Side chains at the interface of a thioesterase minibinder

The target is a thioesterase from Alphaproteobacteria, or possibly one domain of it: MTTQPTQGHDGPYPTPIVVTGRSVLPEWIDYNGHMNVAYYGLAFDNAIDQMFDDHIGNGEAYVRAAAQGMFVLQSNMQFLQELRLGQVFSVSFQLIDHDTKRLHFWSEILLDGQVCATQEVLAMHVDLTTKRSAVFPDWLQRRLARLQADHATLARPERLGAKLGIRRGRAPS

The starting design is an 81-residue minibinder: METINFFLRARAPLEEAAGRSEEEAEEELEEAAEGALEELLEQYDEDEIEEASELEPVIRLRDEKGRLYVQFEVTVLLPDS

Backbone model:
């Protein structure tokens, strides 16, 4: 357990946070030139991990130092435009809500200002030694409260809370 | 009856585990995922959960930093609300 951060800062935070300079890698592309759906999660996660290291302090270095990490519990993705080999994209991050153990956030993959994919995430803080959820350390709770306050000035994403399914009206019999 | 699917995603750095196999790393991630799932399911009364599937790894990748990336799936059945 760590009682003090080793990375990140106390804010104010970019609103939203944007990680730039991400490249679509050859191993993400199938033989038809389309990005494999499985790799969208990895693309999001890697960028968000960097954002946590750079700004909040709960990224890879935190996992190594404290054996505590963030597990995604649920994710809802939408795929709006294809990504192709060699394209350079950005990932945005907007914290929607948090509690003592969980984050609710919205993230987008952007190419030239166009939204290519979206992800709504519920994530949980987990102690990797005990294999159980763990409350955020005090310094992290304070940073998340600040982050949520900073990000409350953002417009609510239009697709937040979208449900999956085929909606059928009641047909006359 | 309502069905909820969870896709629990986790990563572990393999290079930190001197002598630790990829299989051992995956077992550790699965145990942590089971713990997280148990915590999530505590939001429901035991009577509300009619059935839950076993936790299954459905995606297994190694990222460019050598970290094992595993996505697990579980399906939970709840009664109609």
């Amino acid at each position: 357990m760590t009682t003090q951060p080793t990375q990140g800062h106390d804010g104010p935070y970019p609103t939203p946070i944007v990680v730039t300079g991400r490249s679509v890698l050859p191993e993400w592309i199938d033989y038809n030139g389309h990005m494999n759906v499985a790799y969208y999660g990895l693309a999001f996660d890697n960028a968000i991990d960097q954002m946590f290291d750079d700004h909040i302090g709960n990224g890879e270095a935190y996992v190594r130092a404290a054996a505590q990490g963030m597990f995604v519990l649920q994710s809802n993705m939408q795929f709006l435009q294809e990504l192709r080999l060699g394209q350079v994209f950005s990932v945005s991050f907007q914290l929607i809500d948090h509690d003592t153990k969980r984050l609710h956030f919205w993230s987008e993959i952007l190419l030239d200002g166009q939204v290519c994919a979206t992800q709504e995430v519920l994530a949980m803080h987990v102690d990797l030694t005990t294999k159980r959820s763990a409350v955020f350390p005090d310094w992290l709770q304070r940073r998340l409260a600040r982050l949520q306050a900073d990000h409350a000035t953002l417009a609510r994403p239009e697709r937040l809370g979208a449900k999956l399914g085929i909606r059928r009206g009641r047909a006359p019999s | 009856m309502e069905t909820i699917n969870f896709f629990l995603r986790a990563r572990a750095p393999l290079e930190e585990a001197a002598g630790r196999s990829e299989e051992e790393a995956e077992e550790e991630l699965e145990e942590a995922a089971e713990g997280a799932l148990e915590e999530l399911l505590e939001q429901y009364d035991e009577d509300e959960i009619e059935e839950a599937s076993e936790l299954e790894p459905v995606i297994r990748l190694r990222d460019e930093k050598g970290r094992l990336y595993v996505q697990f799936e579980v399906t939970v059945l709840l009664p109609d609300s």

The site includes a target helix bearing Leu42, Asp45 and Asp49, a strand running from Phe71 to Ser75, and another carrying Lys131, Arg132 and Ser133. All structures here are computed, and each effect comes from comparing predicted interfaces, with nothing measured. Each candidate is compared with the parent sequence, the best design up to that point.

The first candidate mutates Arg9 to Ser in the binder's first strand. The arginine forms a salt bridge with the target's Asp45, hydrogen-bonds to Gln119 and the Val72 backbone, and rests against Gly41. Given this mutation, the model expects diminished binding. No reliable bound arrangement emerges, perhaps because this parent depends on the arginine's reach.

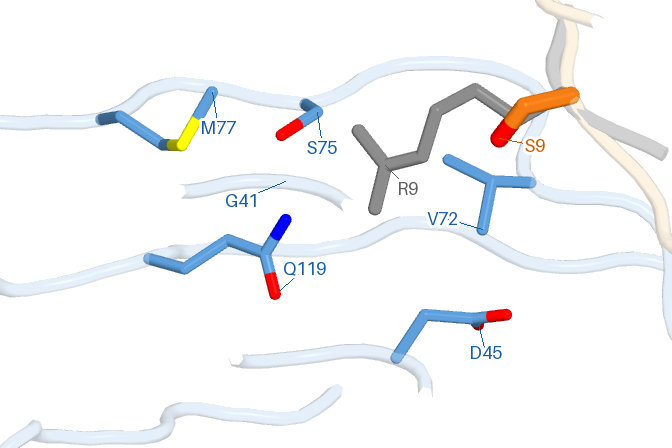
Arg9 to Ser near the target's Asp45, Val72 and Gln119, with the old side chain gray, the new one orange and target residues blue. Dashes in these pictures mark polar contacts in a single prediction; the text goes by what most predictions agree on, which may be fewer bonds.

The next candidate combines Arg9 to Phe with Leu29 to Trp, a helix position that only grazes the target's Phe71. Following these mutations, the binder is predicted to bind more weakly. Its placement is uncertain. Phenylalanine cannot pair with the target's Asp45, but either bulky ring could be responsible.

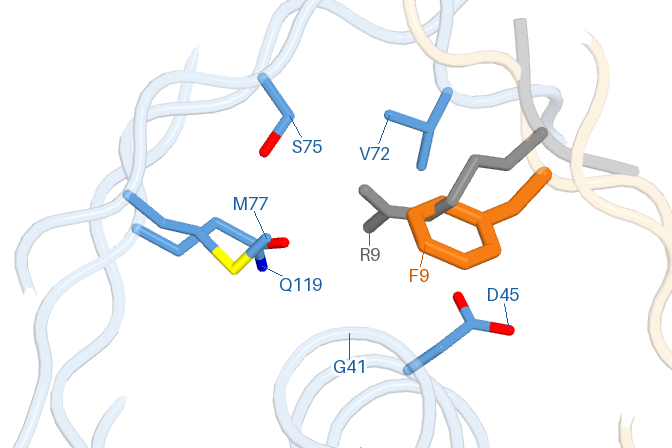
Arg9 to Phe beside the target's Gly41, Asp45 and Val72.

Arg9 to Val comes with Leu61 to Tyr, in the third strand, where leucine lies against the target's Tyr39. The predicted call is far worse. Again the complex is unresolved, so lost charge at 9 cannot be separated from added bulk at 61.

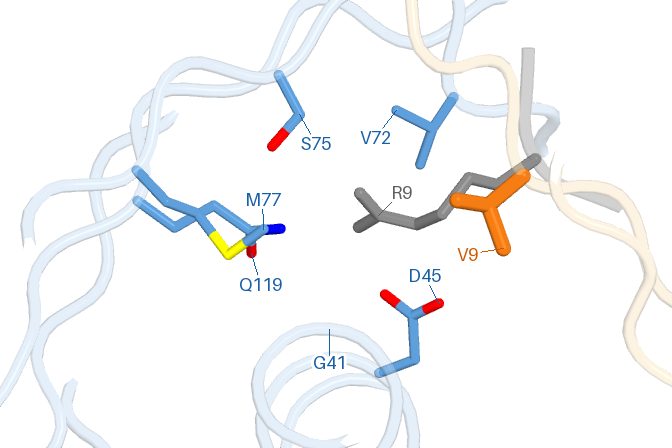
Arg9 to Val with the target's Asp45, Val72 and Gln119.

Another candidate changes only Leu61 to Val, at that same contact with the target's Tyr39. With valine, the modelled binder holds the target more firmly. The Tyr39 contact survives and the binder's Arg67 settles against the target's Glu60, but three other contacts vanish, so the gain has no clear explanation. Val61 enters the parent sequence.

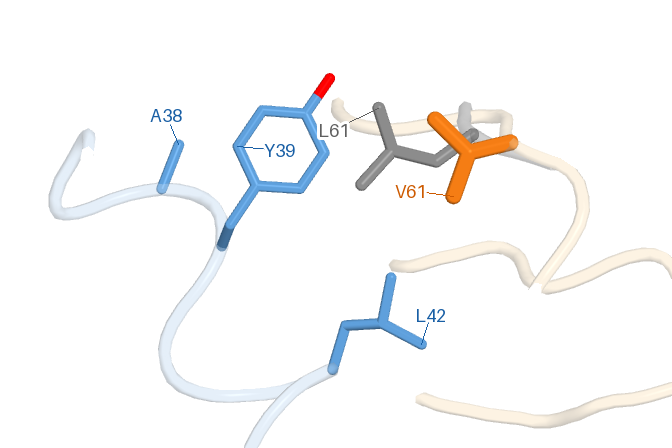
Leu61 to Val beside the target's Ala38, Tyr39 and Leu42.

Phe7 to Arg is paired with Glu39 to Asp. Phe7, in the first strand, now only brushes target residues 72 to 74, while Glu39, in the first helix, meets the target's Lys101, Met124 and Ser133. The predicted outcome for engagement is an improvement. Arg7 remains peripheral, whereas Asp39 forms a salt bridge with the target's Arg132 and hydrogen-bonds to both backbone and side chain of Ser133. The shorter acid may fit better, though this pair alone cannot assign credit. Both mutations are carried forward.

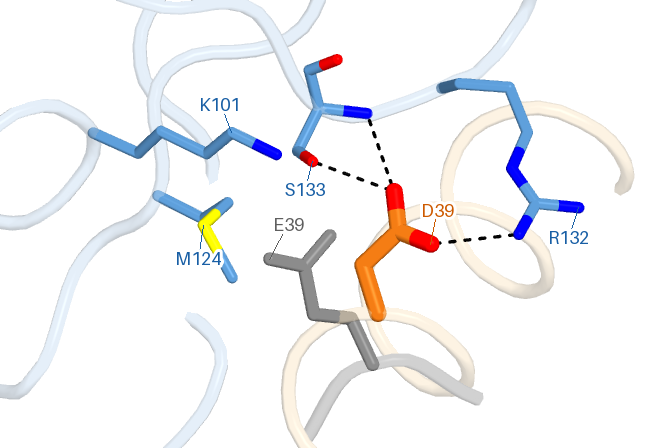
Glu39 to Asp among the target's Lys101, Met124, Arg132 and Ser133.

Arg9 to Ser returns in this new parent, where the arginine also hydrogen-bonds to the target's Ser75. The model expects essentially unaltered binding. Serine keeps the backbone bond to the target's Val72 and hydrogen-bonds to Asp45, while the binder's Lys65 gains a salt bridge to Asp49. A small polar residue apparently suffices once the surrounding interface is better supported. The parent keeps Arg9.

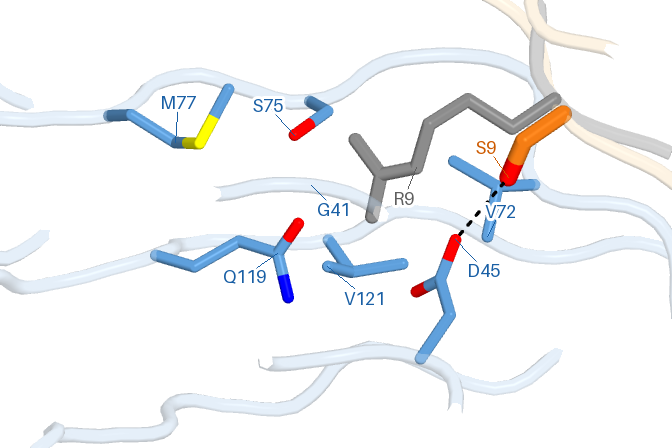
Arg9 to Ser near the target's Asp45, Val72 and Ser75.

Next come Arg7 to Phe, at the fringe of the target strand, and Arg9 to Leu, at the Asp45 salt bridge. The binder is predicted to bind much more weakly. Phe7 makes little contact, and Leu9 loses even the backbone bond to the target's Val72. A hydrocarbon probably suits this polar spot poorly, although the change at 7 may contribute.

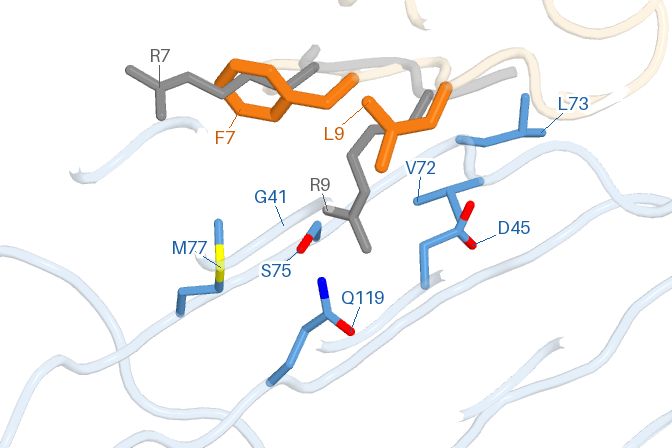
Arg9 to Leu and Arg7 to Phe with the target's Asp45, Val72 and Leu73.

Arg9 to Leu is then combined with Tyr69 to Ser. This fourth-strand tyrosine lies against the target's Leu42 and Asp45, hydrogen-bonding to the backbone of one and the side chain of the other. The computed call is far worse. Leu9 retains its backbone bond, but Ser69 scarcely reaches Leu42. The target's Asp45 loses two polar partners, and a new salt bridge from the binder's Arg11 seems insufficient compensation.

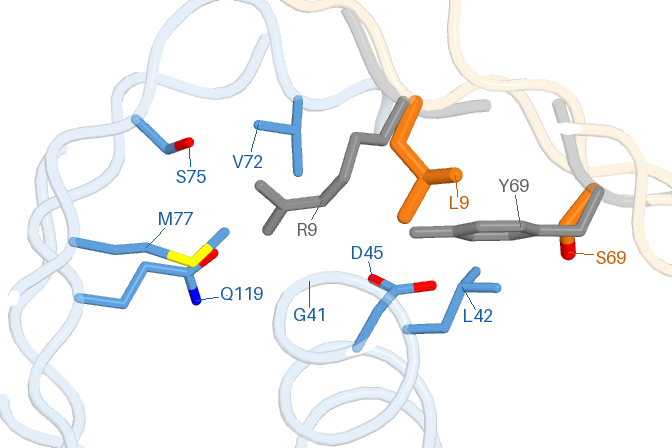
Arg9 to Leu and Tyr69 to Ser around the target's Leu42, Asp45 and Val72.

Asp39 to Glu and Tyr69 to Phe alter the contacts with the target's Arg132 and Ser133, and with Leu42 and Asp45, respectively. In the prediction, the binder holds the target far less firmly. Glu39 swings back to the target's Lys101, and Phe69 still touches Leu42 but, lacking a hydroxyl, makes neither hydrogen bond. Both changes plausibly cost something.

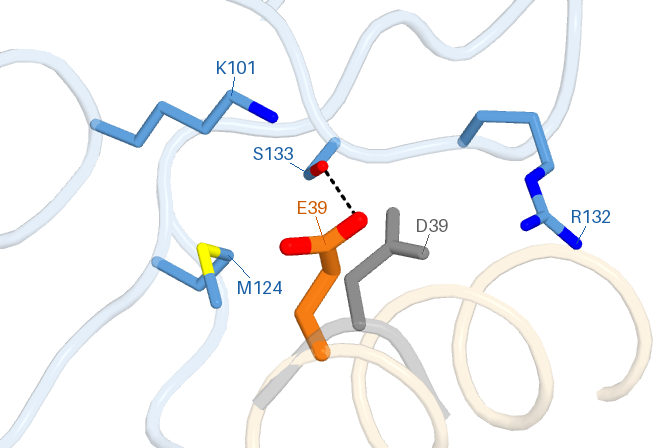
Asp39 to Glu with the target's Lys101, Arg132 and Ser133.

Phe6 to His changes a first-strand ring that rests on the target's Gln74. The predicted outcome is a large loss. No dependable complex is obtained, so we can only guess that the smaller, more polar ring packs less well.

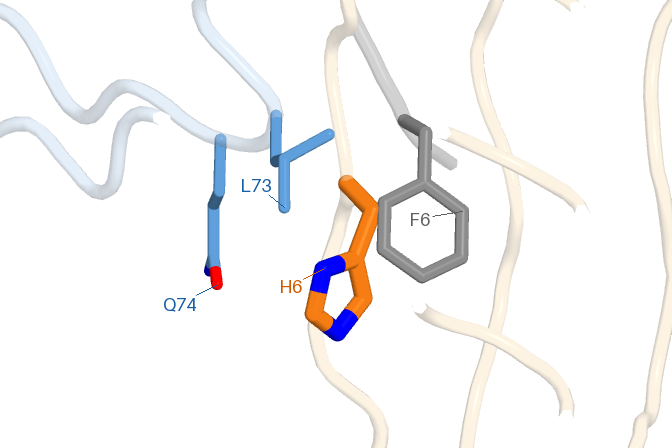
Phe6 to His beside the target's Leu73 and Gln74.

Lys65 to Asp reverses the charge of a loop residue that forms a salt bridge with the target's Glu60. The model expects diminished binding. Asp65 finds no lasting partner, probably because the target's Asp49, Asp53 and Glu60 repel another acid.

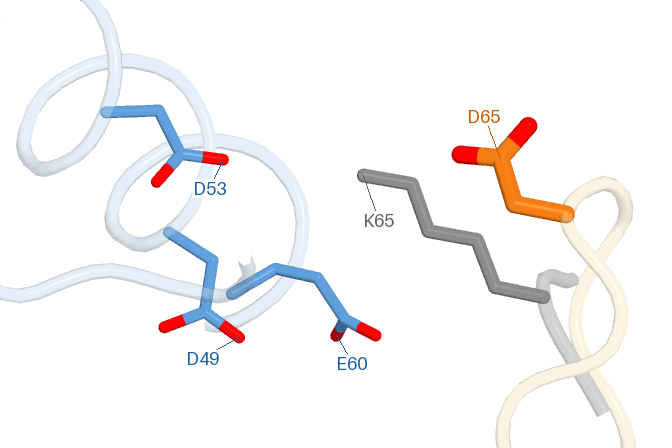
Lys65 to Asp near the target's Asp49, Asp53 and Glu60.

Gly35 to Ala adds a methyl group where the first helix skims the target's Lys131 and Arg132. The binder is predicted to bind more weakly. Alanine adds no real contact, and the binder's Glu38 and Asp39 both lose their salt bridges to Arg132. Glycine may allow the close approach these acids need.

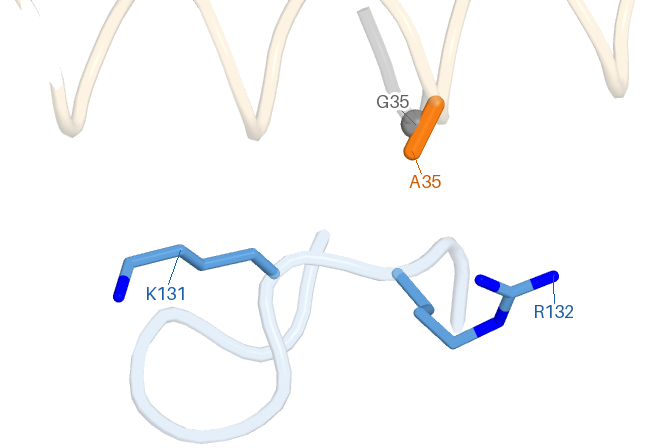
Gly35 to Ala beside the target's Lys131 and Arg132.

Asp39 to Ser accompanies Glu64 to Lys in a loop. The original acids pair with the target's Arg132 and Arg22, respectively. The predicted call is far worse. The binder cannot be placed with confidence. Losing two salt bridges is a plausible cause, but their shares are unknown.

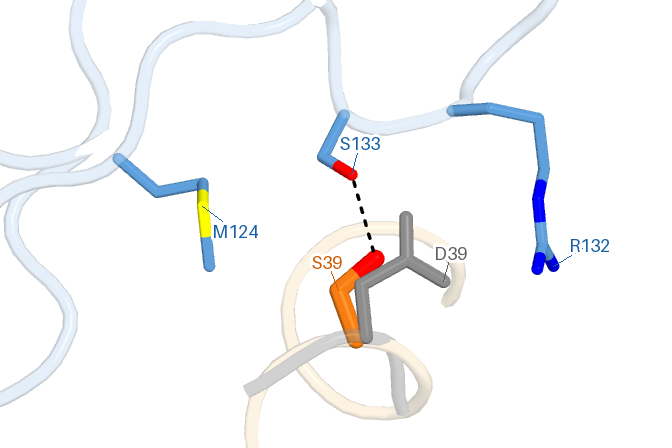
Asp39 to Ser with the target's Met124, Arg132 and Ser133.

Asp39 to Glu is now made alone, lengthening the acid that meets the target's Arg132 and Ser133. With glutamate, the modelled binder holds the target less firmly. Glu39 reaches the target's Lys101 and Met124 but gives up Arg132 and the Ser133 backbone. The charge is unchanged, so length probably matters. The larger loss when Tyr69 to Phe was included suggests that the tyrosine hydroxyl counts too.

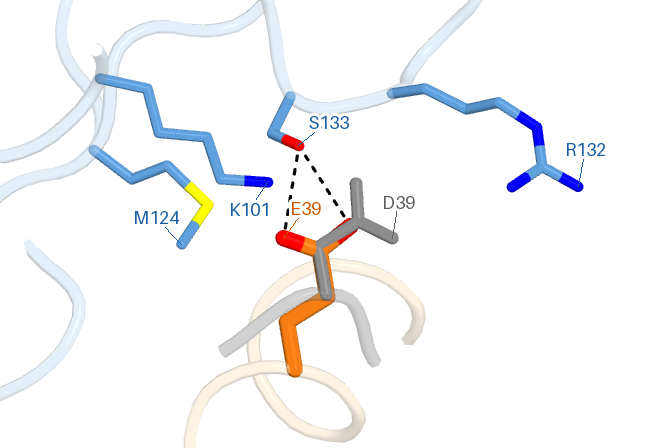
Asp39 to Glu among the target's Lys101, Met124, Arg132 and Ser133.

The binder's Gln71, in the fourth strand, hardly touches the target's Ala38 and is mutated to Tyr. The computed outcome is a loss. Tyr71 hydrogen-bonds to the target's Asp45 and Leu42 backbone, while the binder's Tyr69 loses its own bond to that backbone. The tyrosines may be competing for one site.

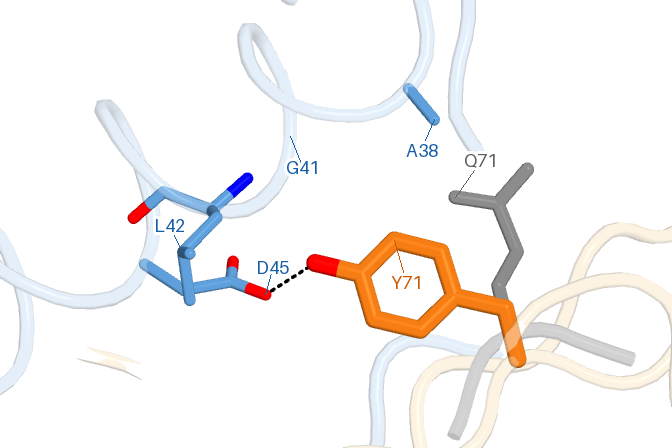
Gln71 to Tyr beside the target's Ala38, Leu42 and Asp45.

Leu29 to Trp and Glu31 to Lys change helix residues lying against the target's Phe71 and Lys131, respectively. The model expects greatly diminished binding. Both contacts persist and Trp29 also reaches the target's Leu128, but several contacts elsewhere disappear. The large ring may shift the binder, or the two lysines may repel each other.

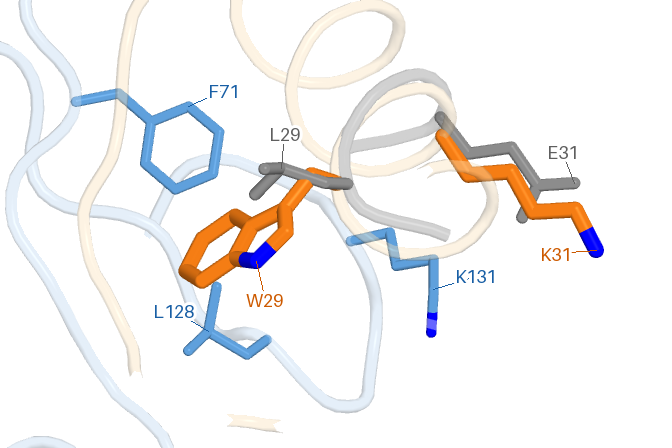
Leu29 to Trp and Glu31 to Lys with the target's Phe71, Leu128 and Lys131.

Ala52 to Val changes a second-strand residue with no persistent target contact. The binder is predicted to bind more strongly. Val52 also stays clear of the target, yet the binder's Leu40 now meets the target's Gln74, and its Gln71 hydrogen-bonds to the Ala38 backbone. Valine favors strands and may steady the fold, though the contacts cannot establish this. The mutation is kept.

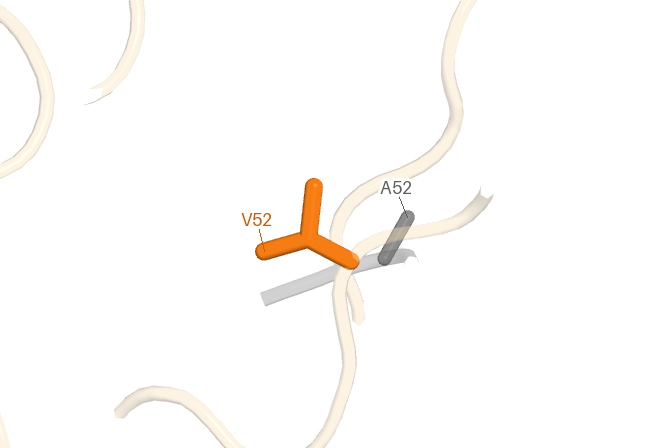
Ala52 to Val, with no target residue close enough to be drawn.

The best design overall carries Phe7 to Arg, Glu39 to Asp, Ala52 to Val and Leu61 to Val, and its predicted binding is far better than that of the start: METINFRLRARAPLEEAAGRSEEEAEEELEEAAEGALEDLLEQYDEDEIEEVSELEPVIRVRDEKGRLYVQFEVTVLLPDS

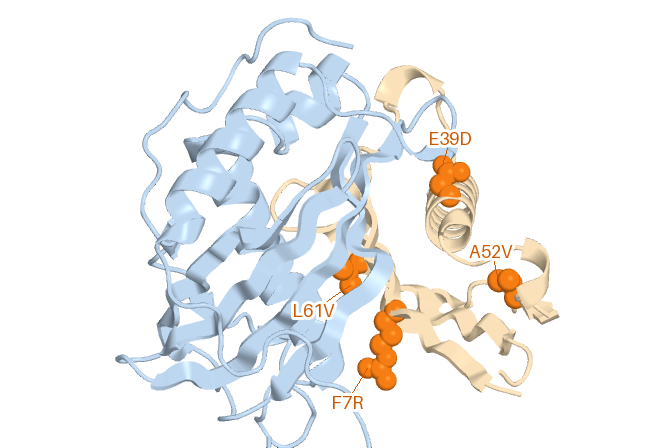
The whole final complex, with the target pale blue, the binder pale orange and side chains that differ from the start as orange spheres.

The predictions favor a binder whose first strand pairs with the target's Val72, with Phe6 against the target's Gln74 and Leu8 and Leu40 covering Leu73. The target's Asp45 is best met by a polar residue at binder position 9, arginine or, in a supportive background, serine, and by tyrosine at 69. Lys65 suits the target's acidic patch around Glu60. The target's Arg132 and Ser133 favor a short acid at 39, with glycine at 35. Valine is preferred to leucine at 61 and to alanine at 52.

The predictions disfavor histidine at 6, alanine at 35, glutamate at 39, aspartate at 65 and tyrosine at 71. Hydrophobic residues at 9, tryptophan at 29, lysine at 31 or 64 and removal of the Tyr69 hydroxyl also look unpromising, though each appears only alongside another mutation.